# A nanobody against a Phycisphaerae DNA-binding protein

A single tryptophan sits in the sequence of our target, a DNA-binding protein from Phycisphaerae. With a nearby valine and proline it forms a nonpolar patch at the site we are examining, which also takes in a loop arginine and a helix lined with leucines and charged side chains.

Here is the target: MIEENKKPLYLGAMARCLRVPATWLRAEADAGRIPHLRAGSALLFDPEVVERIVLDRLRESSTRTKGGDE

And here is the starting nanobody: QVQLVESGGGLVQAGGSLRLSCAASGSITNPTAMGWYRQAPGKQRELVAAITYGGITDYADSVKGRFTISRDNAKNTVYLQMNSLKPGDTAVYYCNLILFRDDRFKLYWGQGTQVTVSS

Folding the sequences together gives this model.
Amino acid sequence: MIEENKKPLYLGAMARCLRVPATWLRAEADAGRIPHLRAGSALLFDPEVVERIVLDRLRESSTRTKGGDE
Amino acid sequence: QVQLVESGGGLVQAGGSLRLSCAASGSITNPTAMGWYRQAPGKQRELVAAITYGGITDYADSVKGRFTISRDNAKNTVYLQMNSLKPGDTAVYYCNLILFRDDRFKLYWGQGTQVTVSS
């Protein structure tokens, strides 16, 4: 039995999963900020990898408070 | 406008459990990620747990195995089940979310709920 949620996603499906516009996701991929594979002219994304990158961005924006010291 | 309503905080004995809830409302649908942060007196704010719309989770090392984050996408609600609580877990717990708006990810915070773990 094939396990769910491990299949690569094309651009549109990945963008819907992230709740972002597909044009934004393509730009991030083209800039090398989001990992992907190219299959001909199409982009494929590993949803577990890409979603963790979004979590990392959330962590970065929240890990230092204004005026805080180490 | 985005509103975050936290509930479930309180006083509990060490070894006990609490369940925090945070409902997001307003001009949003299914944020990209939701999470919980905490800040104890004299310490920096730290991530406790976060969960994406697709269900990927991240936890601080100090809470792994004891805390579980989950979300109900139909209700835009995130939960934090906190088990085996320790006095070191005492803090104000803040709900937050991130969503894509105005060509960028935007971060929104709740007002916080106090969790106090007595020995």

All the structures and binding outcomes we will discuss come from computation, and none from measurement. A script chooses the changes, and each mutant is compared with the parent, the best design so far. Numbering runs sequentially along each chain, with no antibody scheme. Residues belong to the binder unless I assign them to the target.

In the starting model, CDR1 meets the loop around target R19, CDR2 lies against target E51, R52 and L55, and CDR3 covers target W24 and L58. The framework reaches target R59 and S62.

## CDR3 and the tryptophan patch

Our first mutant changes I to T at position 56, T to A at position 57, R to K at position 104 and F to Y at position 105. It is predicted to diminish binding. In the parent, I56 rests against target E48, E51 and R52, and F105 against target V20, W24 and V54. Both positions become more polar, but the mutant cannot be placed reliably, so the cause stays open.

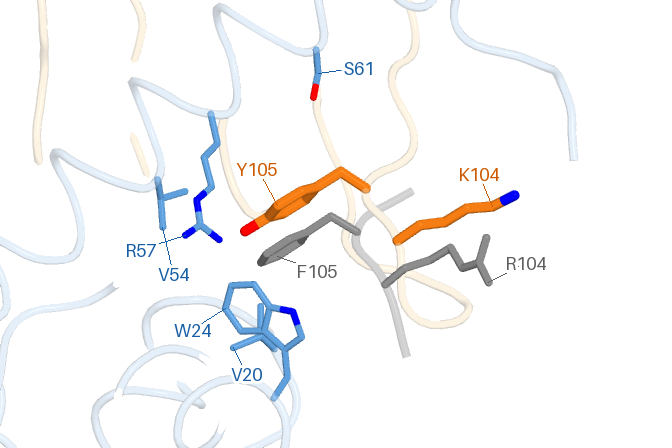
F to Y at position 105 and R to K at position 104 near target V20, W24 and V54, with old side chains gray, new ones orange and target residues blue. Each close-up shows one of several predicted models, with close polar atoms joined by dashes; a bond that most other predictions lack is treated as absent in the text.

Next come I to F at position 51 and F to S at position 105, together predicted to be neutral. Either residue at 51 only grazes target L55. Serine gives up the ring's nonpolar contacts, while T32 picks up target V20 and Y37 picks up target T63. The F105 ring seems dispensable here, perhaps because other contacts compensate. We keep the parent.

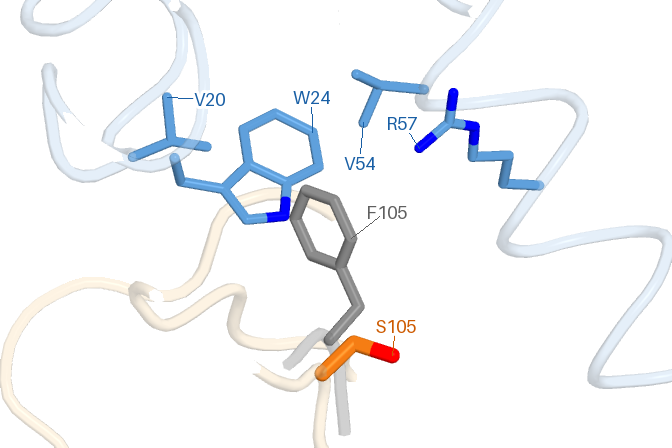
F to S at position 105, beside target V20, W24 and V54.

Now take I to L at position 51, N to T at position 96, I to V at position 98 and F to N at position 105. This mutant scores below the parent, and its geometry is uncertain. I98 normally leans on target L58, and the shorter valine may cover that leucine less well, although we cannot separate the four changes.

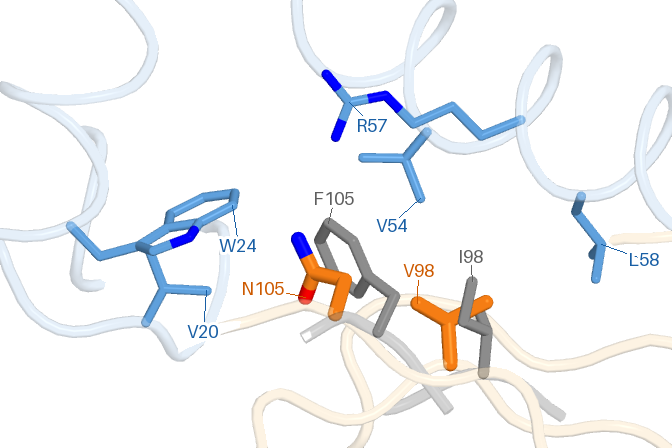
F to N at position 105 and I to V at position 98, with target W24, V54 and L58.

Pairing N to H at position 96 with F to R at position 100 is predicted to be strongly deleterious. N96 makes little contact in the parent, but F100 lies across target V20, P21 and W24. No dependable complex emerges. A charged group plausibly suits this nonpolar patch poorly, though the histidine may contribute.

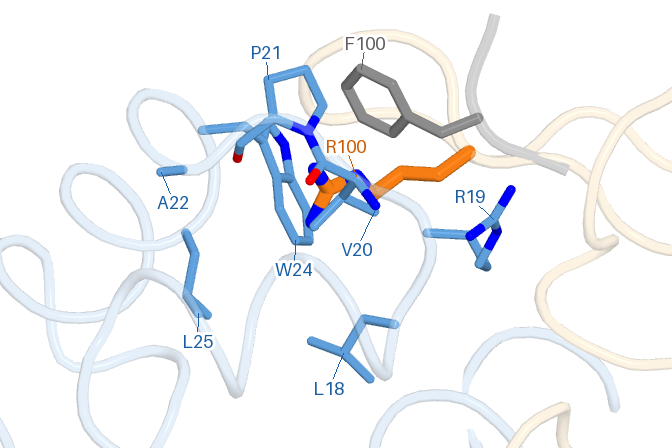
F to R at position 100, laid onto the parent's pose near target V20, P21 and W24.

## Along the target helix

We change T to V at position 29, A to F at position 50, T to D at position 52 and L to I at position 107. The calculation strongly disfavors the result and leaves its placement unresolved. In the parent, T52 hydrogen-bonds to target E51, A50 sits near target L55 and L58, and L107 meets target S61. Aspartate could repel the glutamate, and phenylalanine could crowd the leucines.

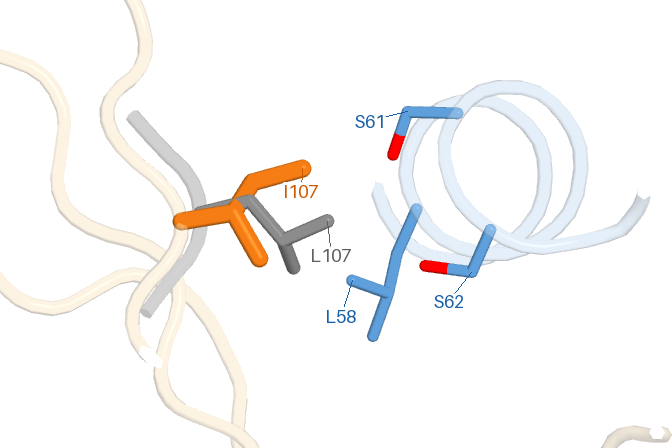
L to I at position 107, overlaid on the parent's pose beside target L58, S61 and S62.

With T to E at position 32 and T to R at position 57, binding is predicted to diminish. T32 ordinarily hydrogen-bonds to the backbone of target L18, while the backbone of T57 bonds to target R52. Long, charged replacements may fit badly, but we have no trustworthy model of their contacts.

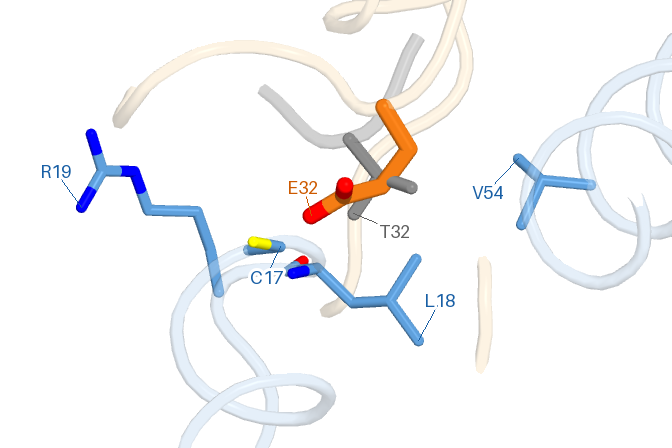
T to E at position 32, near target L18, R19 and V54.

What about I to R at position 56 alone? It scores level with the parent and is not kept. Arginine stays against target E48 and E51 and adds a salt bridge to the former, but contact with target R52 disappears, both here and at the T57 backbone. The gain and losses may simply cancel.

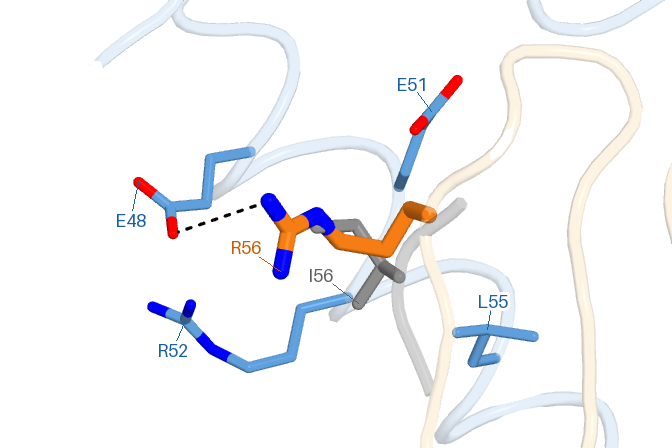
I to R at position 56, among target E48, E51 and R52.

That same I to R at position 56 now joins T to D at position 29, A to Y at position 33 and G to I at position 54. The combination is predicted to be deleterious, with no clear binding mode. A33 lies close to target L55 and L58, and G54 to target C17 and E51, so there may be too little room for bulky replacements.

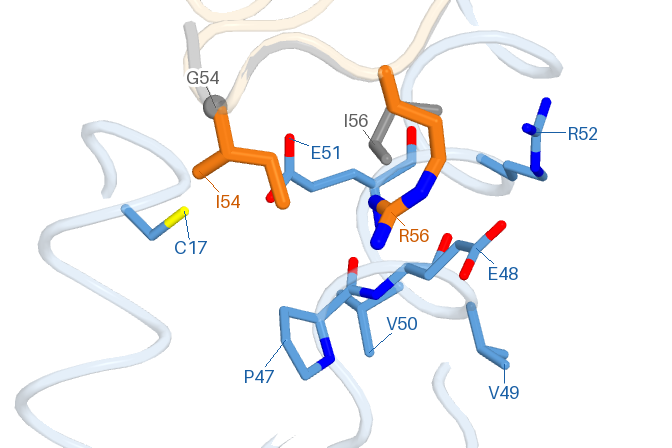
I to R at position 56 and G to I at position 54, laid onto the parent's pose near target C17, E48 and E51.

## CDR1 and the target's arginine loop

Changing M to R at position 34 is predicted to boost binding. Neither side chain holds a steady contact with the target, so the contacts do not explain the gain. This mutant becomes the parent, and R34 carries forward.

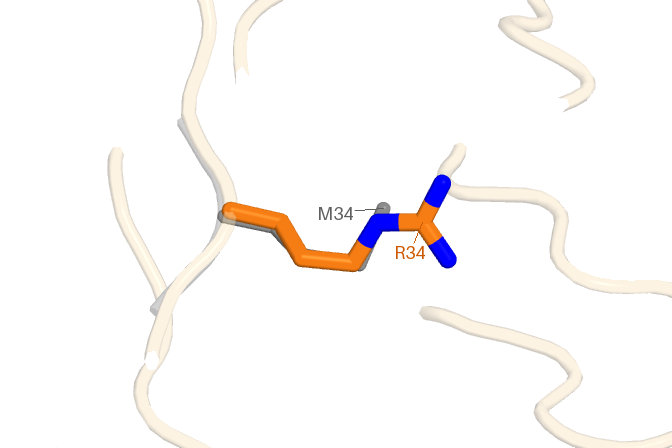
M to R at position 34, with no target residue close enough to draw.

On this parent, T to V at position 32 is disfavored by the calculation. Valine has much the same shape as threonine but lacks its hydroxyl. The hydrogen bond to the backbone of target L18 goes, leaving only glancing contacts, and N30 loses its backbone bond to target R19. Those losses probably outweigh a new contact between F105 and target L58.

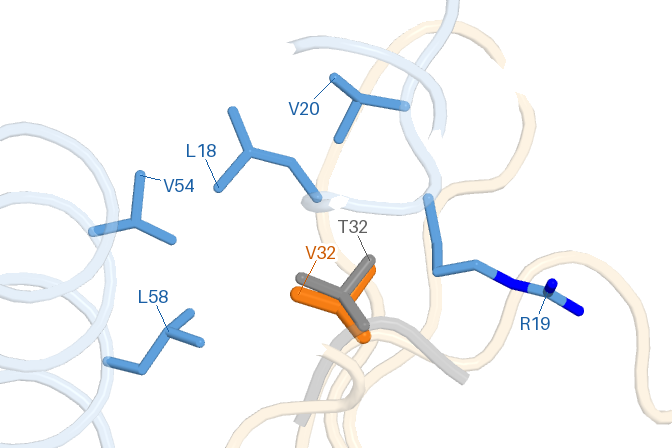
T to V at position 32, beside target L18, R19 and V54.

Consider N to D at position 30, P to M at position 31, Y to G at position 53 and L to N at position 107. This mutant scores far below the parent and finds no convincing orientation. In the parent, N30 and Y53 both press against target R19, and Y53 also meets target C17. Removing the ring while altering N30 may loosen the hold on that loop.

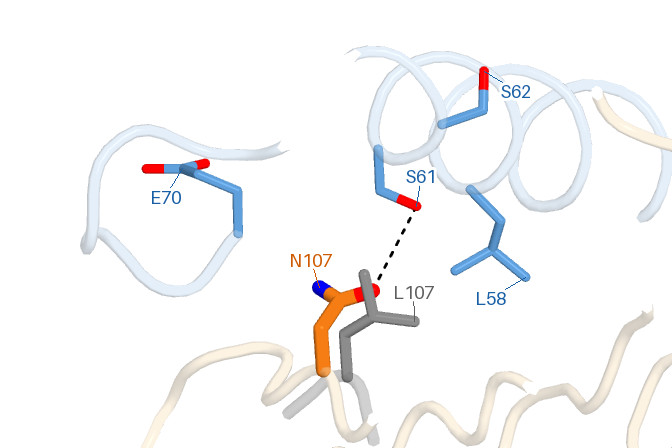
L to N at position 107, near target L58, S61 and S62.

Another mutant combines N to K at position 30, P to R at position 31, D to N at position 58 and L to F at position 107, and is predicted to diminish binding. It puts positive charges near target R19 and removes the charge that lets D58 pair with target R59. Electrostatics is a reasonable suspect, though the new contacts cannot be assigned.

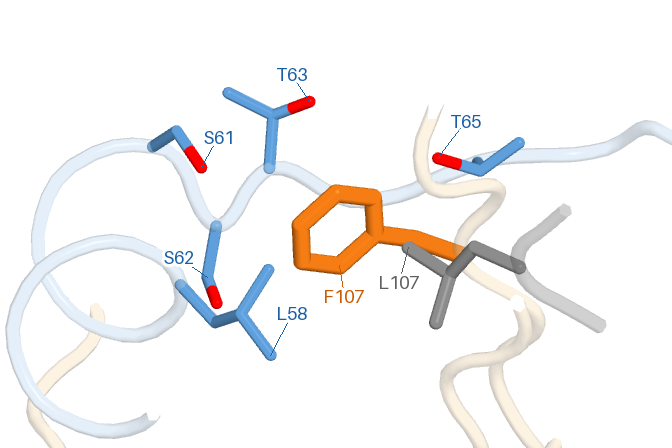
L to F at position 107, with target S61, S62 and T63.

Now we change Y to V at position 53, T to L at position 57, F to L at position 105 and L to N at position 107. The set is predicted to be deleterious. V53 still reaches target R19, L105 retains target W24, and N107 gains a hydrogen bond to target S61. But the nanobody shifts, breaking hydrogen bonds from Y37 and N96 to target S62 and from the N30 backbone to target R19. The cost may therefore lie away from the changed residues.

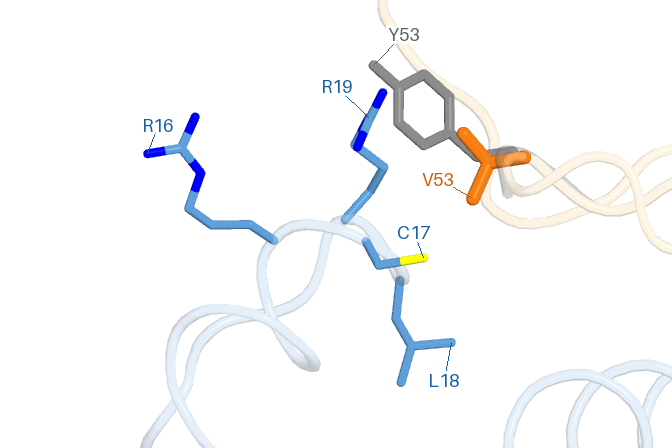
Y to V at position 53, beside target C17, L18 and R19.

T to S at position 29 is predicted to be neutral. Both residues merely brush target R19, so the missing methyl group probably has little to do. The parent stays.

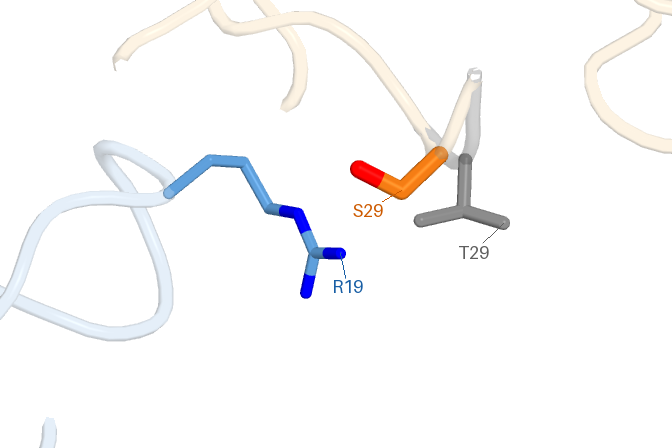
T to S at position 29, next to target R19.

Then come P to Y at position 31 and K to H at position 106, a pair favored by the calculation. Y31 only skims target L18 and R19, and position 106 has no lasting contact before or after. Elsewhere, T32 gains contact with target L58 and A50 with target L55, Y53 loses target C17, and N30 trades its backbone bond to target R19 for a side-chain one. The benefit may be indirect, and we cannot assign it to either change. Both enter the parent.

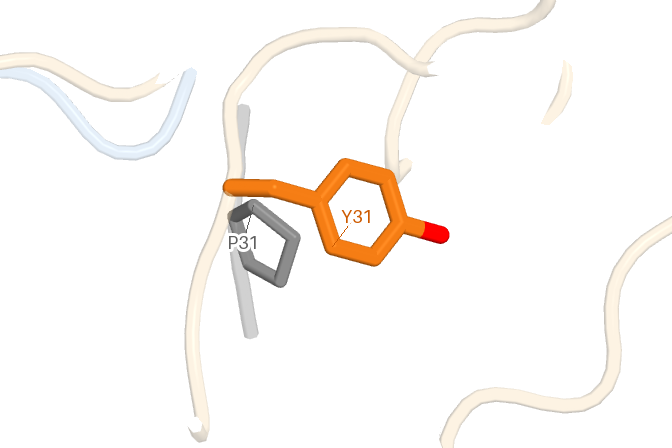
P to Y at position 31, with no target residue near enough to show.

## Around target E51

This mutant has Y to A at position 31, R to M at position 34, I to R at position 56 and R to K at position 104. It is predicted to diminish binding sharply. R56 keeps target E48 and E51, but the binder moves: N30 no longer rests on target R19, T32 leaves target L58, and Y37 loses its bond to target S62. Some new contacts form, apparently too little to compensate. Since arginine at 56 is neutral in the starting design, losing R34 and Y31 is a likelier explanation.

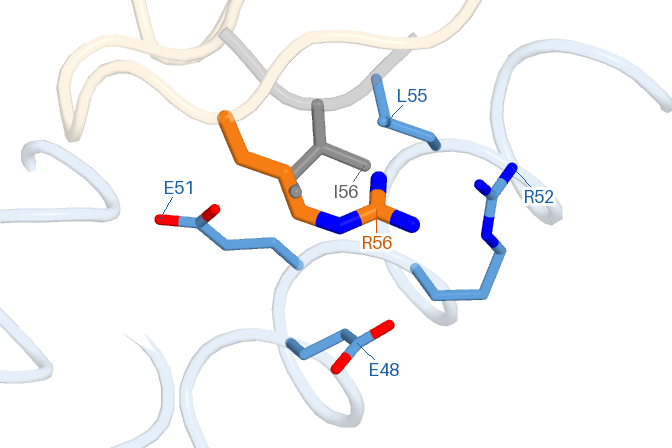
I to R at position 56, facing target E48, E51 and R52.

Next we combine T to V at position 32, G to S at position 54, I to S at position 56 and I to L at position 98. The result scores far above the parent. Both serines hydrogen-bond to target E51, which G54 had scarcely reached and I56 had only leaned against. L98 keeps the contact with target L58, and D58 switches its salt bridge from target R59 to target R52.

Small hydroxyl donors suit a carboxylate, so the serines are an attractive explanation, but neither is tested alone. Notice that V32 again forfeits the bond to target L18. Disfavored by itself earlier, it may be either offset or better tolerated here. All four changes carry forward.

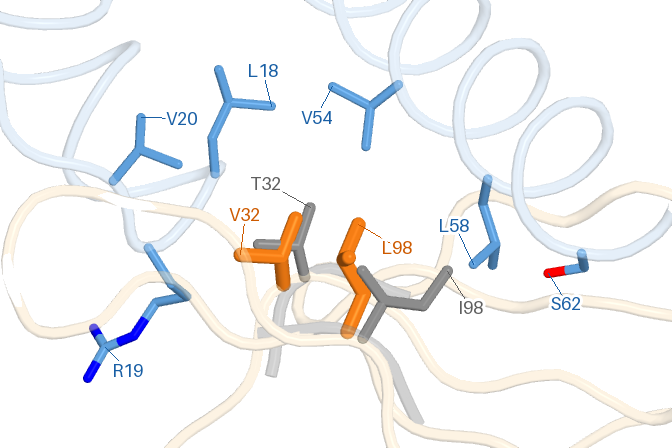
T to V at position 32 and I to L at position 98, with target L18, V54 and L58.

From there, we change Y to L at position 31, Y to F at position 53, S to D at position 56 and F to P at position 100. This is strongly disfavored by the calculation, and no reliable arrangement appears. Aspartate replaces a hydrogen-bond donor to target E51 with a like charge, while proline removes the ring covering target V20, P21 and W24. Either could be costly.

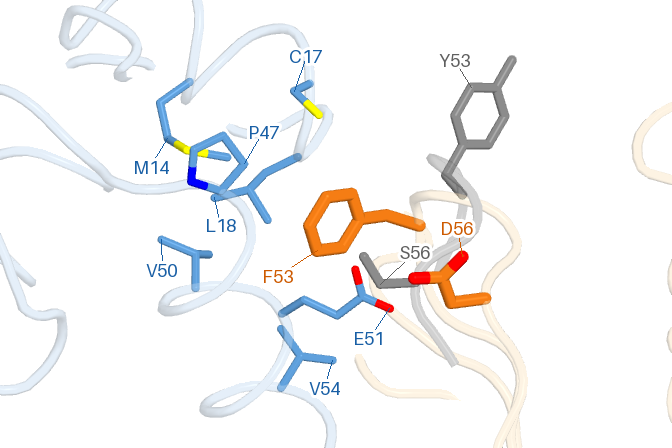
Y to F at position 53 and S to D at position 56, near target C17, L18 and E51.

## The whole interface

The best design overall carries Y31, V32, R34, S54, S56, L98 and H106. It scores far above the starting nanobody, and its interface is modelled with confidence.

Its sequence is: QVQLVESGGGLVQAGGSLRLSCAASGSITNYVARGWYRQAPGKQRELVAAITYSGSTDYADSVKGRFTISRDNAKNTVYLQMNSLKPGDTAVYYCNLLLFRDDRFHLYWGQGTQVTVSS

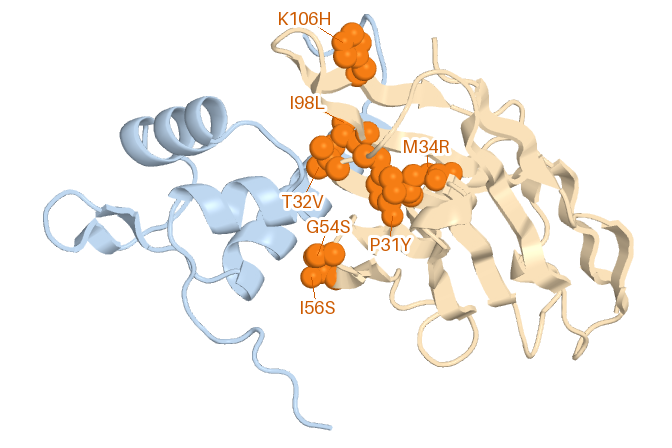
The final complex, with the target pale blue, the binder pale orange and side chains that differ from the start as orange spheres.

So what does this target want? Around target E51, the predictions favor small hydroxyl side chains at 52, 54 and 56. On the nonpolar surfaces, they favor an aromatic ring at 100 over target V20, P21 and W24, and leucine or isoleucine at 98 against target L58. The ring at 105 appears more negotiable.

The favored design also holds target R19 with N30 and Y53, pairs D58 with a target arginine, and surrounds target S62 with Y37, R45, N96 and W109. R34 is predicted to be beneficial without any steady contact, as is the pair Y31 and H106 with very little.

The predictions argue against acids at 52 or 56, arginine or proline at 100, positive charges at 30 and 31, and bulk at 33, 50 or 54. Each of those warnings comes from mutants with several changes, so treat it as an inference.